Biochemist: The target is a DUF4258 domain-containing protein from Pseudomonadota.

Target sequence: MPHVPLSRHADLRCAQRGIDNSVIQFILEKGRVVYDHHGGCRYFLGRAEKRRLARSSPELFRHYGRKLDLVVVLTAKGRPQVITAFVRNRRP

Starting binder sequence: SEDLGPDYDKQERIIDILKRDYPELVAGASVFALLTAADILHERGFATVTDPAIVREVFREAKAEEAAEQ

Here is the predicted structure of the unmutated complex.
């Protein structure tokens, strides 16, 4: 997937949440997508994607660590644009 | 299916409530505006979705954000 631009809103949220654009683009490249019924979609690394990454690129997997626990939200219609990203699994 | 966590669930529920309780605002909004509004309401707190004045303000802000992307 080519580089997907962040909206101004997404830039502000990512800065507030300490989320790097490089991690977002990595999730968009290596993650799976789930389409919603609202015209959007979400990219994330599921268990299978994480296992594949750990086996094929263990240095990259260790480098990113828990930064990979994100959900990236995009519009699915028109020009793709990142709306926001948030931490997927908060600690109990 | 994968568990995307409680924040994903809250955002999905916010969108469902917006469609149910504010259909005129949703019908008048692009996908960009709807998803942006849901993210703003989520950040402010789930209970904000029950306040019509806040919801209308948030949709105005989301539409302003969309216009700035033009």
């Amino acid at each position: 997937m080519p580089h997907v631009p962040l909206s101004r809103h997404a830039d502000l949220r990512c800065a507030q949440r300490g989320i790097d654009n490089s991690v977002i683009q990595f999730i968009l490249e290596k993650g799976r997508v789930v389409y919603d019924h609202h015209g959007g979609c979400r990219y994330f690394l599921g268990r299978a994607e994480k296992r594949r990454l750990a086996r094929s690129s263990p240095e990259l997997f260790r480098h990113y660590g828990r930064k990979l626990d994100l959900v990236v939200v995009l519009t699915a219609k028109g020009r793709p644009q990142v709306i926001t990203a948030f931490v997927r699994n908060r600690r109990p | 299916s994968e568990d995307l966590g409680p924040d994903y669930d809250k955002q999905e529920r916010i969108i469902d409530i917006l469609k149910r309780d504010y259909p005129e605002l949703v019908a008048g909004a692009s996908v960009f505006a709807l998803l942006t509004a849901a993210d703003i309401l989520h950040e402010r707190g789930f209970a904000t979705v029950t306040d019509p004045a806040i919801v209308r303000e948030v949709f105005r802000e989301a539409k302003a954000e969309e216009a700035a992307e033009q």

Structural biologist: All structures and binding changes here are computational predictions, not laboratory measurements.

Biochemist: The first trial makes K19N and V31Y in the binder. Lys19, in helix 1, hydrogen-bonds to and rests against target His38, while Val31, in helix 3, touches target Gly39. What happens?

Structural biologist: The calculation strongly disfavors the pair. It finds no reliable binding arrangement, so the new contacts are unknown. Asparagine may be too short or tyrosine too bulky.

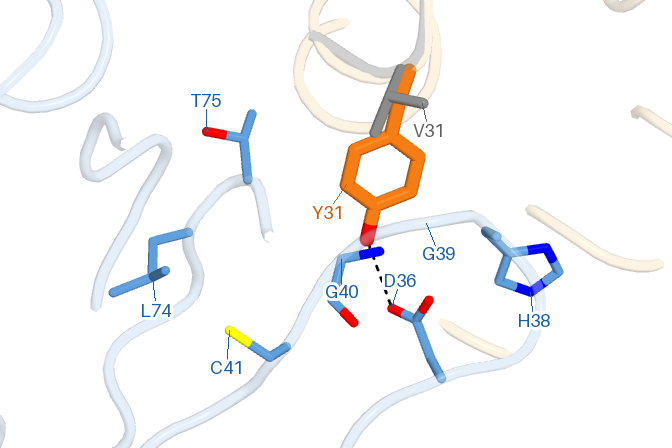
V31Y near target His38, Gly39 and Thr75, with the old side chain gray, the new one orange and target residues blue. Here and below, any dashes link polar atoms that lie close in one sampled model; the discussion ignores those that don't recur across predictions.

Biochemist: What about T36V with E65L? Binder Thr36 lies against target His9, and Glu65, in helix 5, forms a salt bridge with target Arg8.

Structural biologist: Predicted binding is improved, and both changes enter the running best. Val36 keeps the His9 contact, Leu65 only grazes that histidine, and binder Val31 gains target Thr75. Replacing a hydroxyl with a methyl may suit the histidine ring, though neither change is tested alone. The Arg8 salt bridge appears dispensable.

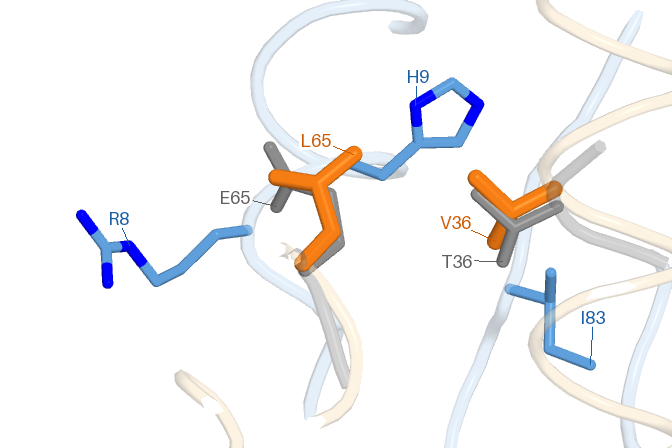
T36V and E65L beside target Arg8, His9 and Ile83.

Biochemist: And E2I? Glu2, in the binder's opening loop, pairs with target Arg32 and Arg88 and lies against Phe44 and Gly46.

Structural biologist: It is predicted to destabilize the complex considerably. Ile2 makes no lasting contact with the target, probably because a hydrocarbon side chain cannot pair with the arginines.

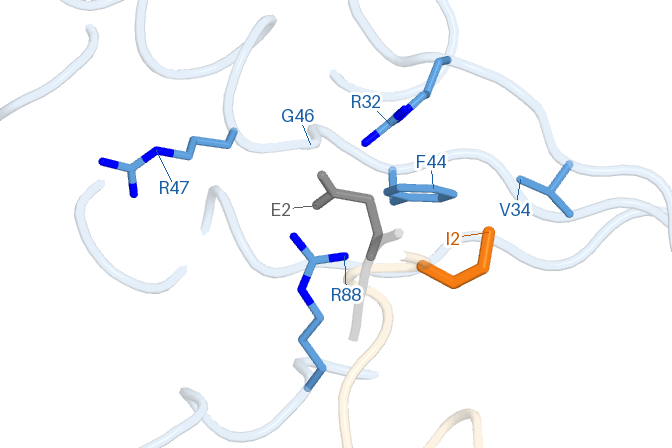
E2I near target Arg32, Phe44, Gly46 and Arg88.

Biochemist: How does Q11H fare? Gln11, in the binder's first helix, sits against target Phe86.

Structural biologist: It is favored by the calculation and joins the running best. His11 still touches Phe86, while binder Tyr8 gains target Val71 and Val73, and binder Leu4 gains Arg42. Some contacts go, including binder Lys19's hydrogen bond. A flat ring may fit better against phenylalanine and help seat the helix on the target's strands.

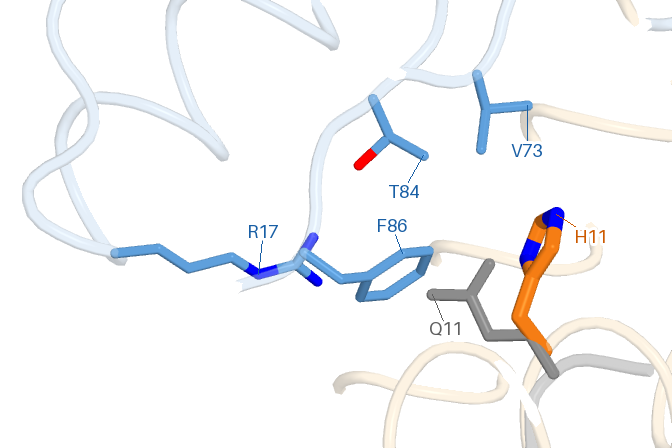
Q11H with target Val73, Thr84 and Phe86.

Biochemist: What does E2D do? Besides its arginine pairs and its contacts with Phe44 and Gly46, binder Glu2 hydrogen-bonds to the target's Arg47 backbone.

Structural biologist: Predicted binding is essentially unchanged, so Glu2 stays. Asp2 keeps everything except the Arg88 salt bridge. Set beside the isoleucine result, this suggests that the carboxylate matters more than its reach.

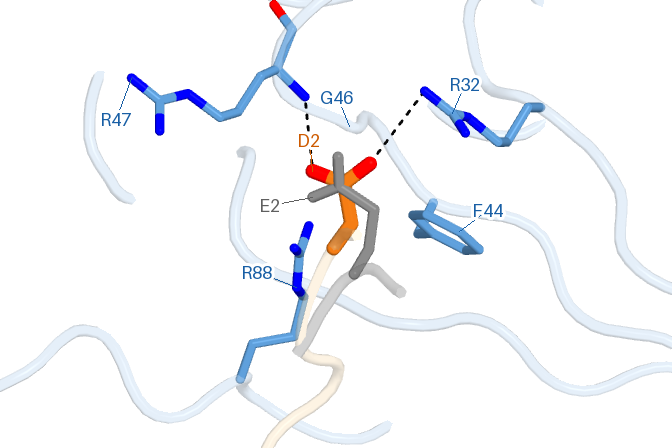
E2D among target Arg32, Phe44, Arg47 and Arg88.

Biochemist: Now D39L, in helix 3. Binder Asp39 hydrogen-bonds to target His9 and Thr84 and forms salt bridges with Arg13 and Arg17.

Structural biologist: The change is predicted to be highly deleterious, and no dependable placement of the binder emerges. Leucine is similar in size but offers neither charge nor hydrogen bonds, which this polar, positive site probably needs.

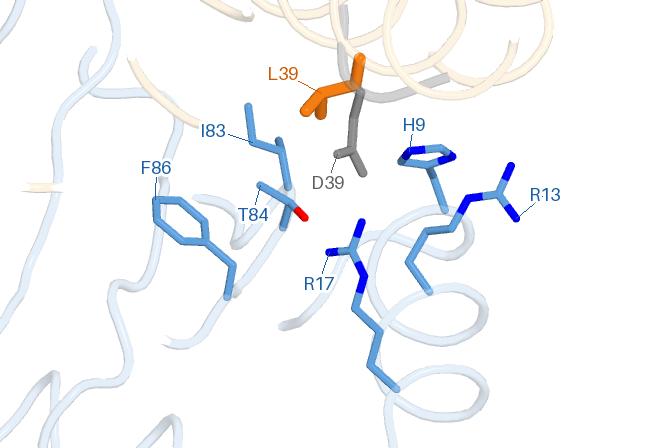
D39L near target His9, Arg13, Arg17 and Thr84.

Biochemist: And P6L? Pro6, at the start of the binder's first helix, only brushes target Arg88.

Structural biologist: Predicted binding is sharply reduced. Leu6 skims target Asn89 and Arg91, while binder Glu2 loses Phe44, Gly46 and the Arg47 backbone. Proline's rigid ring may help position the preceding loop, so a residue can matter with little contact of its own.

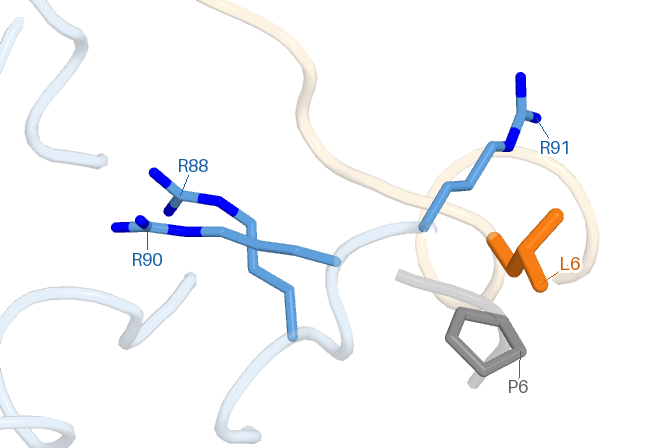
P6L beside target Arg88, Arg90 and Arg91.

Biochemist: Suppose we combine D16M and H42Y. Binder Asp16 lightly touches target His37, and binder His42 rests on target Phe86.

Structural biologist: That combination is heavily disfavored by the calculation. Met16 has no persistent partner, and Tyr42 still meets Phe86. The contacts do not explain so large a drop.

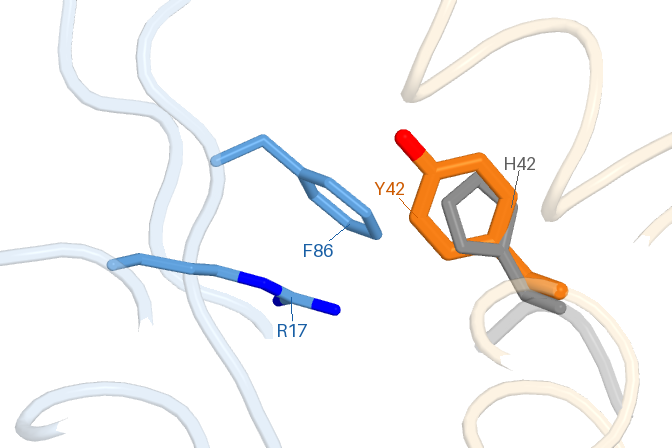
H42Y with target Arg17 and Phe86.

Biochemist: What of F32P with L35K, both in the binder's third helix? Phe32 covers target Ser7, Thr75, Gln81 and Ile83, and Leu35 touches Thr75 and Ile83.

Structural biologist: Together they are predicted to destabilize the complex greatly. Pro32 retains only Thr75. Lys35 pairs with target Asp36 and touches His38 and Ile83, but that new salt bridge evidently does not compensate. Proline may distort the helix, and both changes reduce the nonpolar cover over this patch.

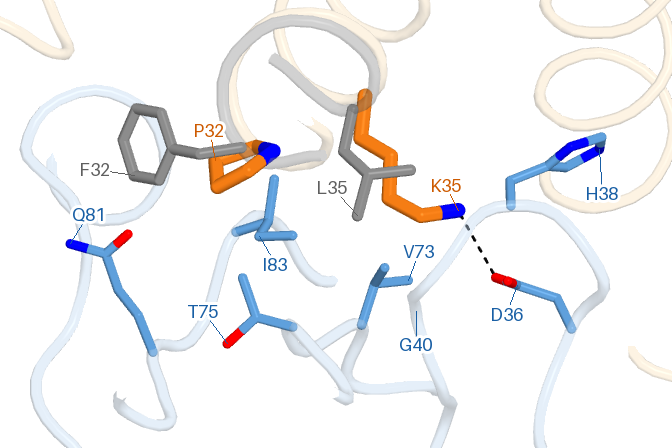
F32P and L35K near target Asp36, His38, Thr75 and Ile83.

Biochemist: Next come D7L and E69D. Binder Asp7 lies against target Phe86. Glu69, in helix 5, touches target Ser7 and hydrogen-bonds to Gln81 and the Arg8 backbone.

Structural biologist: Predicted binding is much reduced. Leu7 shifts to target Phe44 and makes a backbone hydrogen bond to Arg42, while binder Glu2 loses Arg32, Phe44 and Gly46. Asp69 loses only the Gln81 bond. A displaced opening loop could be the larger cost, but either change may be responsible.

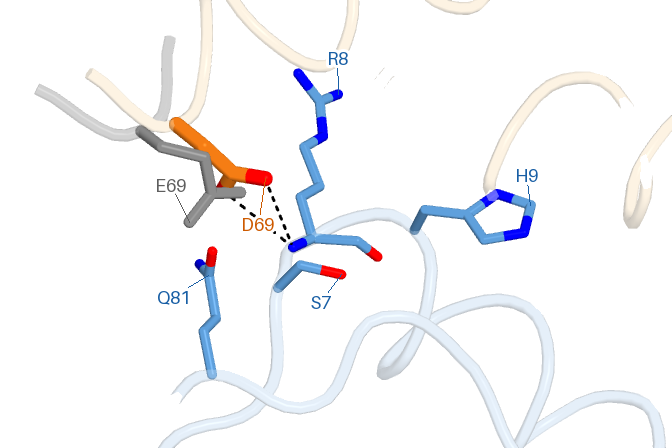
E69D beside target Ser7, Arg8 and Gln81.

Biochemist: How about D39Q with I40L? Binder Asp39 has its hydrogen bonds to target His9 and Thr84 and both arginine pairs, while Ile40 grazes His9 and Arg13.

Structural biologist: The calculation disfavors this by a wide margin. Gln39 preserves the hydrogen bonds but loses both salt bridges, and Leu40 just brushes Arg13. Hydrogen bonding without the charge seems insufficient at position 39, although I40L could contribute.

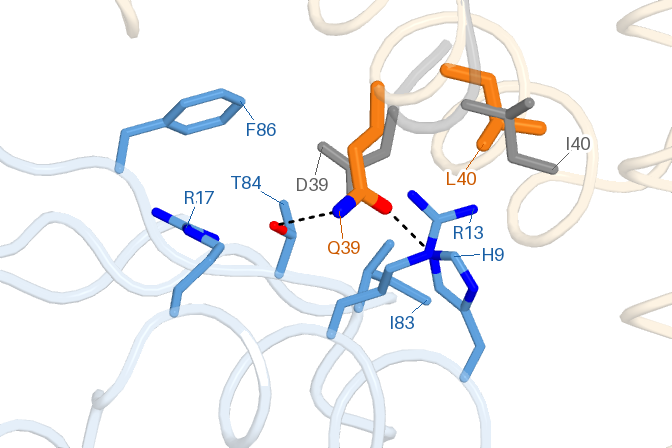
D39Q and I40L near target His9, Arg13, Arg17 and Thr84.

Biochemist: And D7N alone, where binder Asp7 meets target Phe86?

Structural biologist: It is predicted to be neutral, and the running best stands. Asn7 keeps Phe86 and adds a hydrogen bond to the target's Val87 backbone, while binder Leu4 loses Arg42 and Arg88. Gains and losses may cancel, and the charge here looks unnecessary.

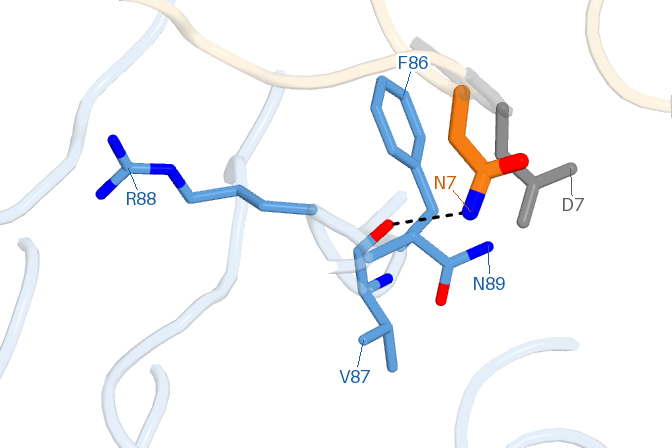
D7N with target Phe86, Val87 and Arg88.

Biochemist: What about K10R and E12Q, in the binder's first helix? Lys10 has no regular contact with the target. Glu12 hydrogen-bonds to target His38 and sits close to Asp36.

Structural biologist: The pair is predicted to stabilize the complex and becomes part of the running best. Gln12 hydrogen-bonds to target Asp36, and binder Asp16 and Lys19 both bond to His38, though binder Asp39 loses its Arg13 salt bridge. Arg10 still has no steady partner. Relieving repulsion between two acids is the likeliest explanation, but E12Q is not tested separately.

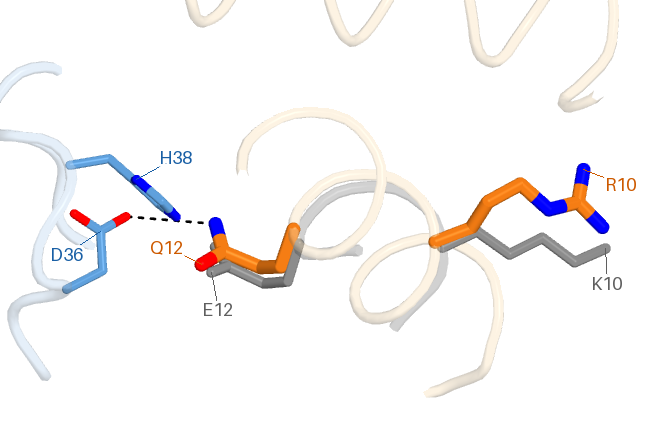
K10R and E12Q, with target Asp36 and His38.

Biochemist: Then E2G with G5S, in the binder's opening loop? Glu2 currently engages target Arg32, Phe44, Gly46 and the Arg47 backbone, while Gly5 barely reaches Asn89.

Structural biologist: Predicted binding is reduced. Gly2 holds no stable contact, Ser5 only skims target Val71 and Phe86 through Arg88, and binder Leu4 loses Arg42 and Arg88. This again fits a need for an acid at position 2, though the serine may also alter the loop.

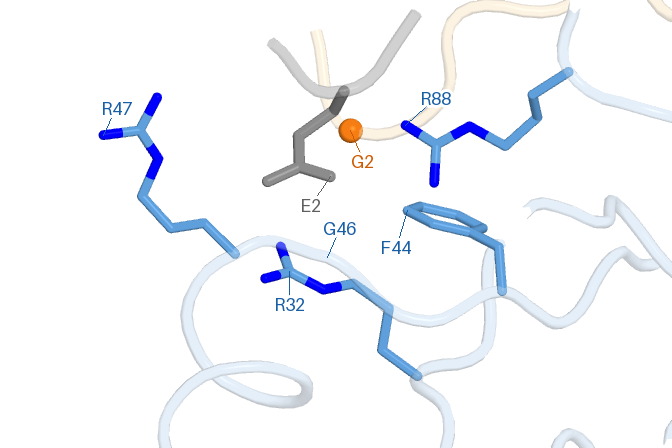
E2G near target Arg32, Phe44, Gly46 and Arg47.

Biochemist: What does D7Q make of binder Asp7's contact with target Phe86?

Structural biologist: The calculation shows no real preference, so Asp7 remains. Gln7 keeps Phe86 and reaches the target's tail, from Arg90 to Pro92, with hydrogen bonds to its backbone. Binder Gln12 meanwhile loses its bond to Asp36. The tail may be too mobile for those extra contacts to count.

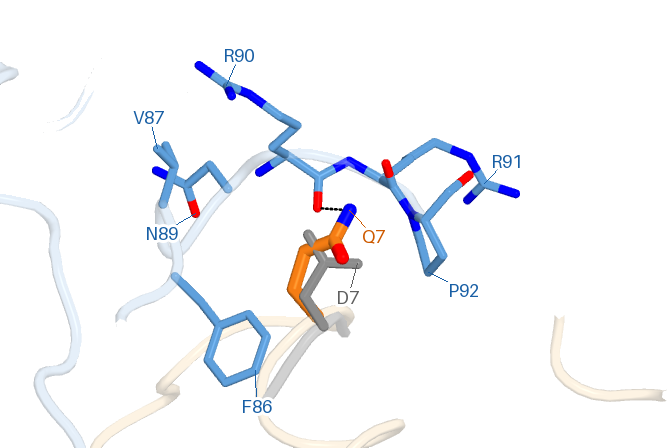
D7Q with target Phe86, Arg90, Arg91 and Pro92.

Biochemist: And L4G with E69L? Binder Leu4 nestles against target Arg42, Phe44 and Arg88, while Glu69 holds Ser7, Gln81 and the Arg8 backbone.

Structural biologist: They are predicted to be strongly deleterious. Gly4 makes only glancing contacts, binder Glu2 slips off Phe44 and Gly46, and Leu69 merely brushes Gln81. Glycine removes nonpolar bulk and leucine cannot make glutamate's hydrogen bonds, so either could explain the loss.

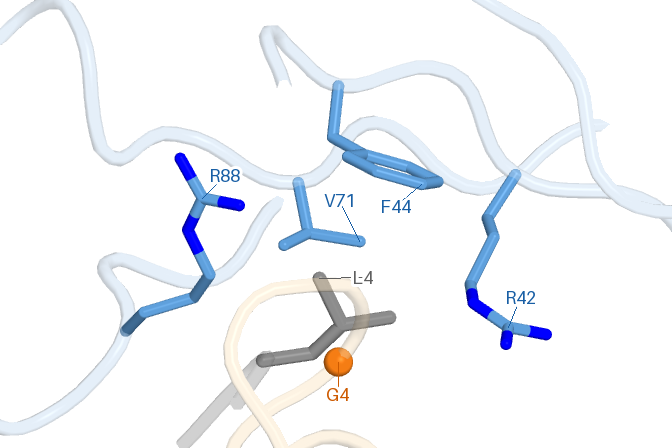
L4G among target Arg42, Phe44, Val71 and Arg88.

Biochemist: Consider Y8E with E43R. Binder Tyr8 hydrogen-bonds to target Arg42 and lies against it, Val71, Val73 and Phe86. Glu43, in helix 3, touches target Arg13 and pairs with Arg17.

Structural biologist: Predicted binding is greatly reduced, and the binder docks differently. Glu8 now lies by target Tyr35, Asp36 and His37, hydrogen-bonding to the histidine, while Arg43 has no consistent contact. Losing the aromatic ring and facing arginines with another positive charge could each upset the original arrangement.

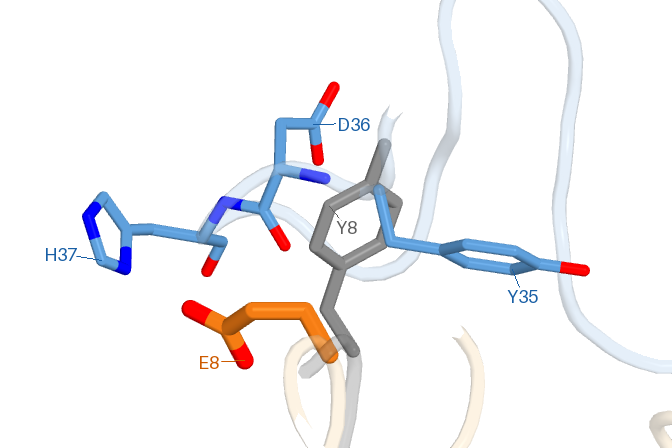
Y8E near target Tyr35, Asp36 and His37, with the earlier binder superimposed on the variant.

Biochemist: What happens with D39F? Binder Asp39 now hydrogen-bonds to target His9 and Thr84, touches Phe86 and pairs with Arg17.

Structural biologist: The calculation strongly disfavors it. Phe39 rests on target Val73 and Thr84, but the hydrogen bonds and salt bridge are gone, and binder Tyr8 loses Val71 and its bond to Arg42. As with leucine and glutamine, the missing carboxylate is the likely cause.

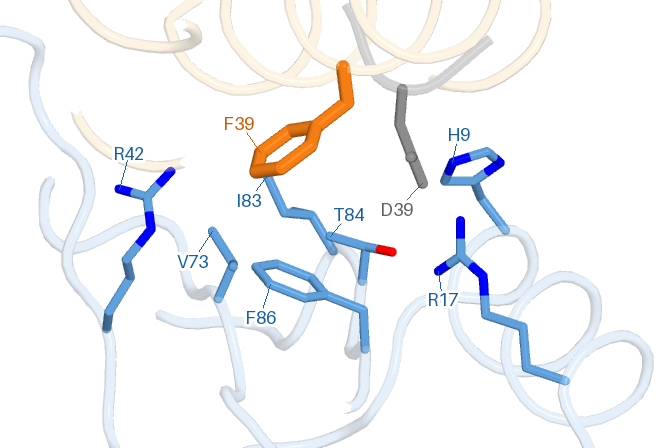
D39F among target His9, Arg17, Val73 and Thr84.

Biochemist: Which design is best overall?

Structural biologist: The one carrying K10R, Q11H, E12Q, T36V and E65L. Its predicted binding is much improved over the start, and its interface is modelled with confidence.

Final binder sequence: SEDLGPDYDRHQRIIDILKRDYPELVAGASVFALLVAADILHERGFATVTDPAIVREVFREAKALEAAEQ

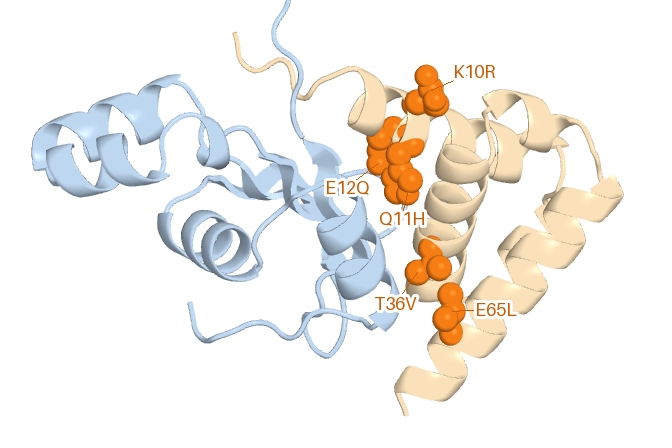
The final complex, with the target pale blue, the binder pale orange and the side chains that differ from the start as orange spheres.

Biochemist: So what does this target want from a binder?

Structural biologist: The predictions favor two acidic anchors: glutamate or aspartate at binder position 2, facing target Arg32, and aspartate at 39, facing His9, Arg17 and Thr84. They also favor histidine at 11 against target Phe86, and proline at 6, probably to shape the loop.

Paired changes give less certain support for the rest. Binder Leu4 and Tyr8 supply bulk on the target's strands around Arg42, while Phe32 and Leu35 cover Ile83. Neutral Gln12 suits target Asp36, Lys19 meets His38, and Val36 suits His9. Binder Glu43 pairs with Arg17, and Glu69 hydrogen-bonds to Gln81 and the Arg8 backbone. Binder position 7 accepts aspartate, asparagine or glutamine.

The calculations argue against removing either anchor's charge and, more tentatively, against an acid beside target Asp36, a positive charge facing Arg13 and Arg17, proline within helix 3, or stripping away the large side chains that cover the strands.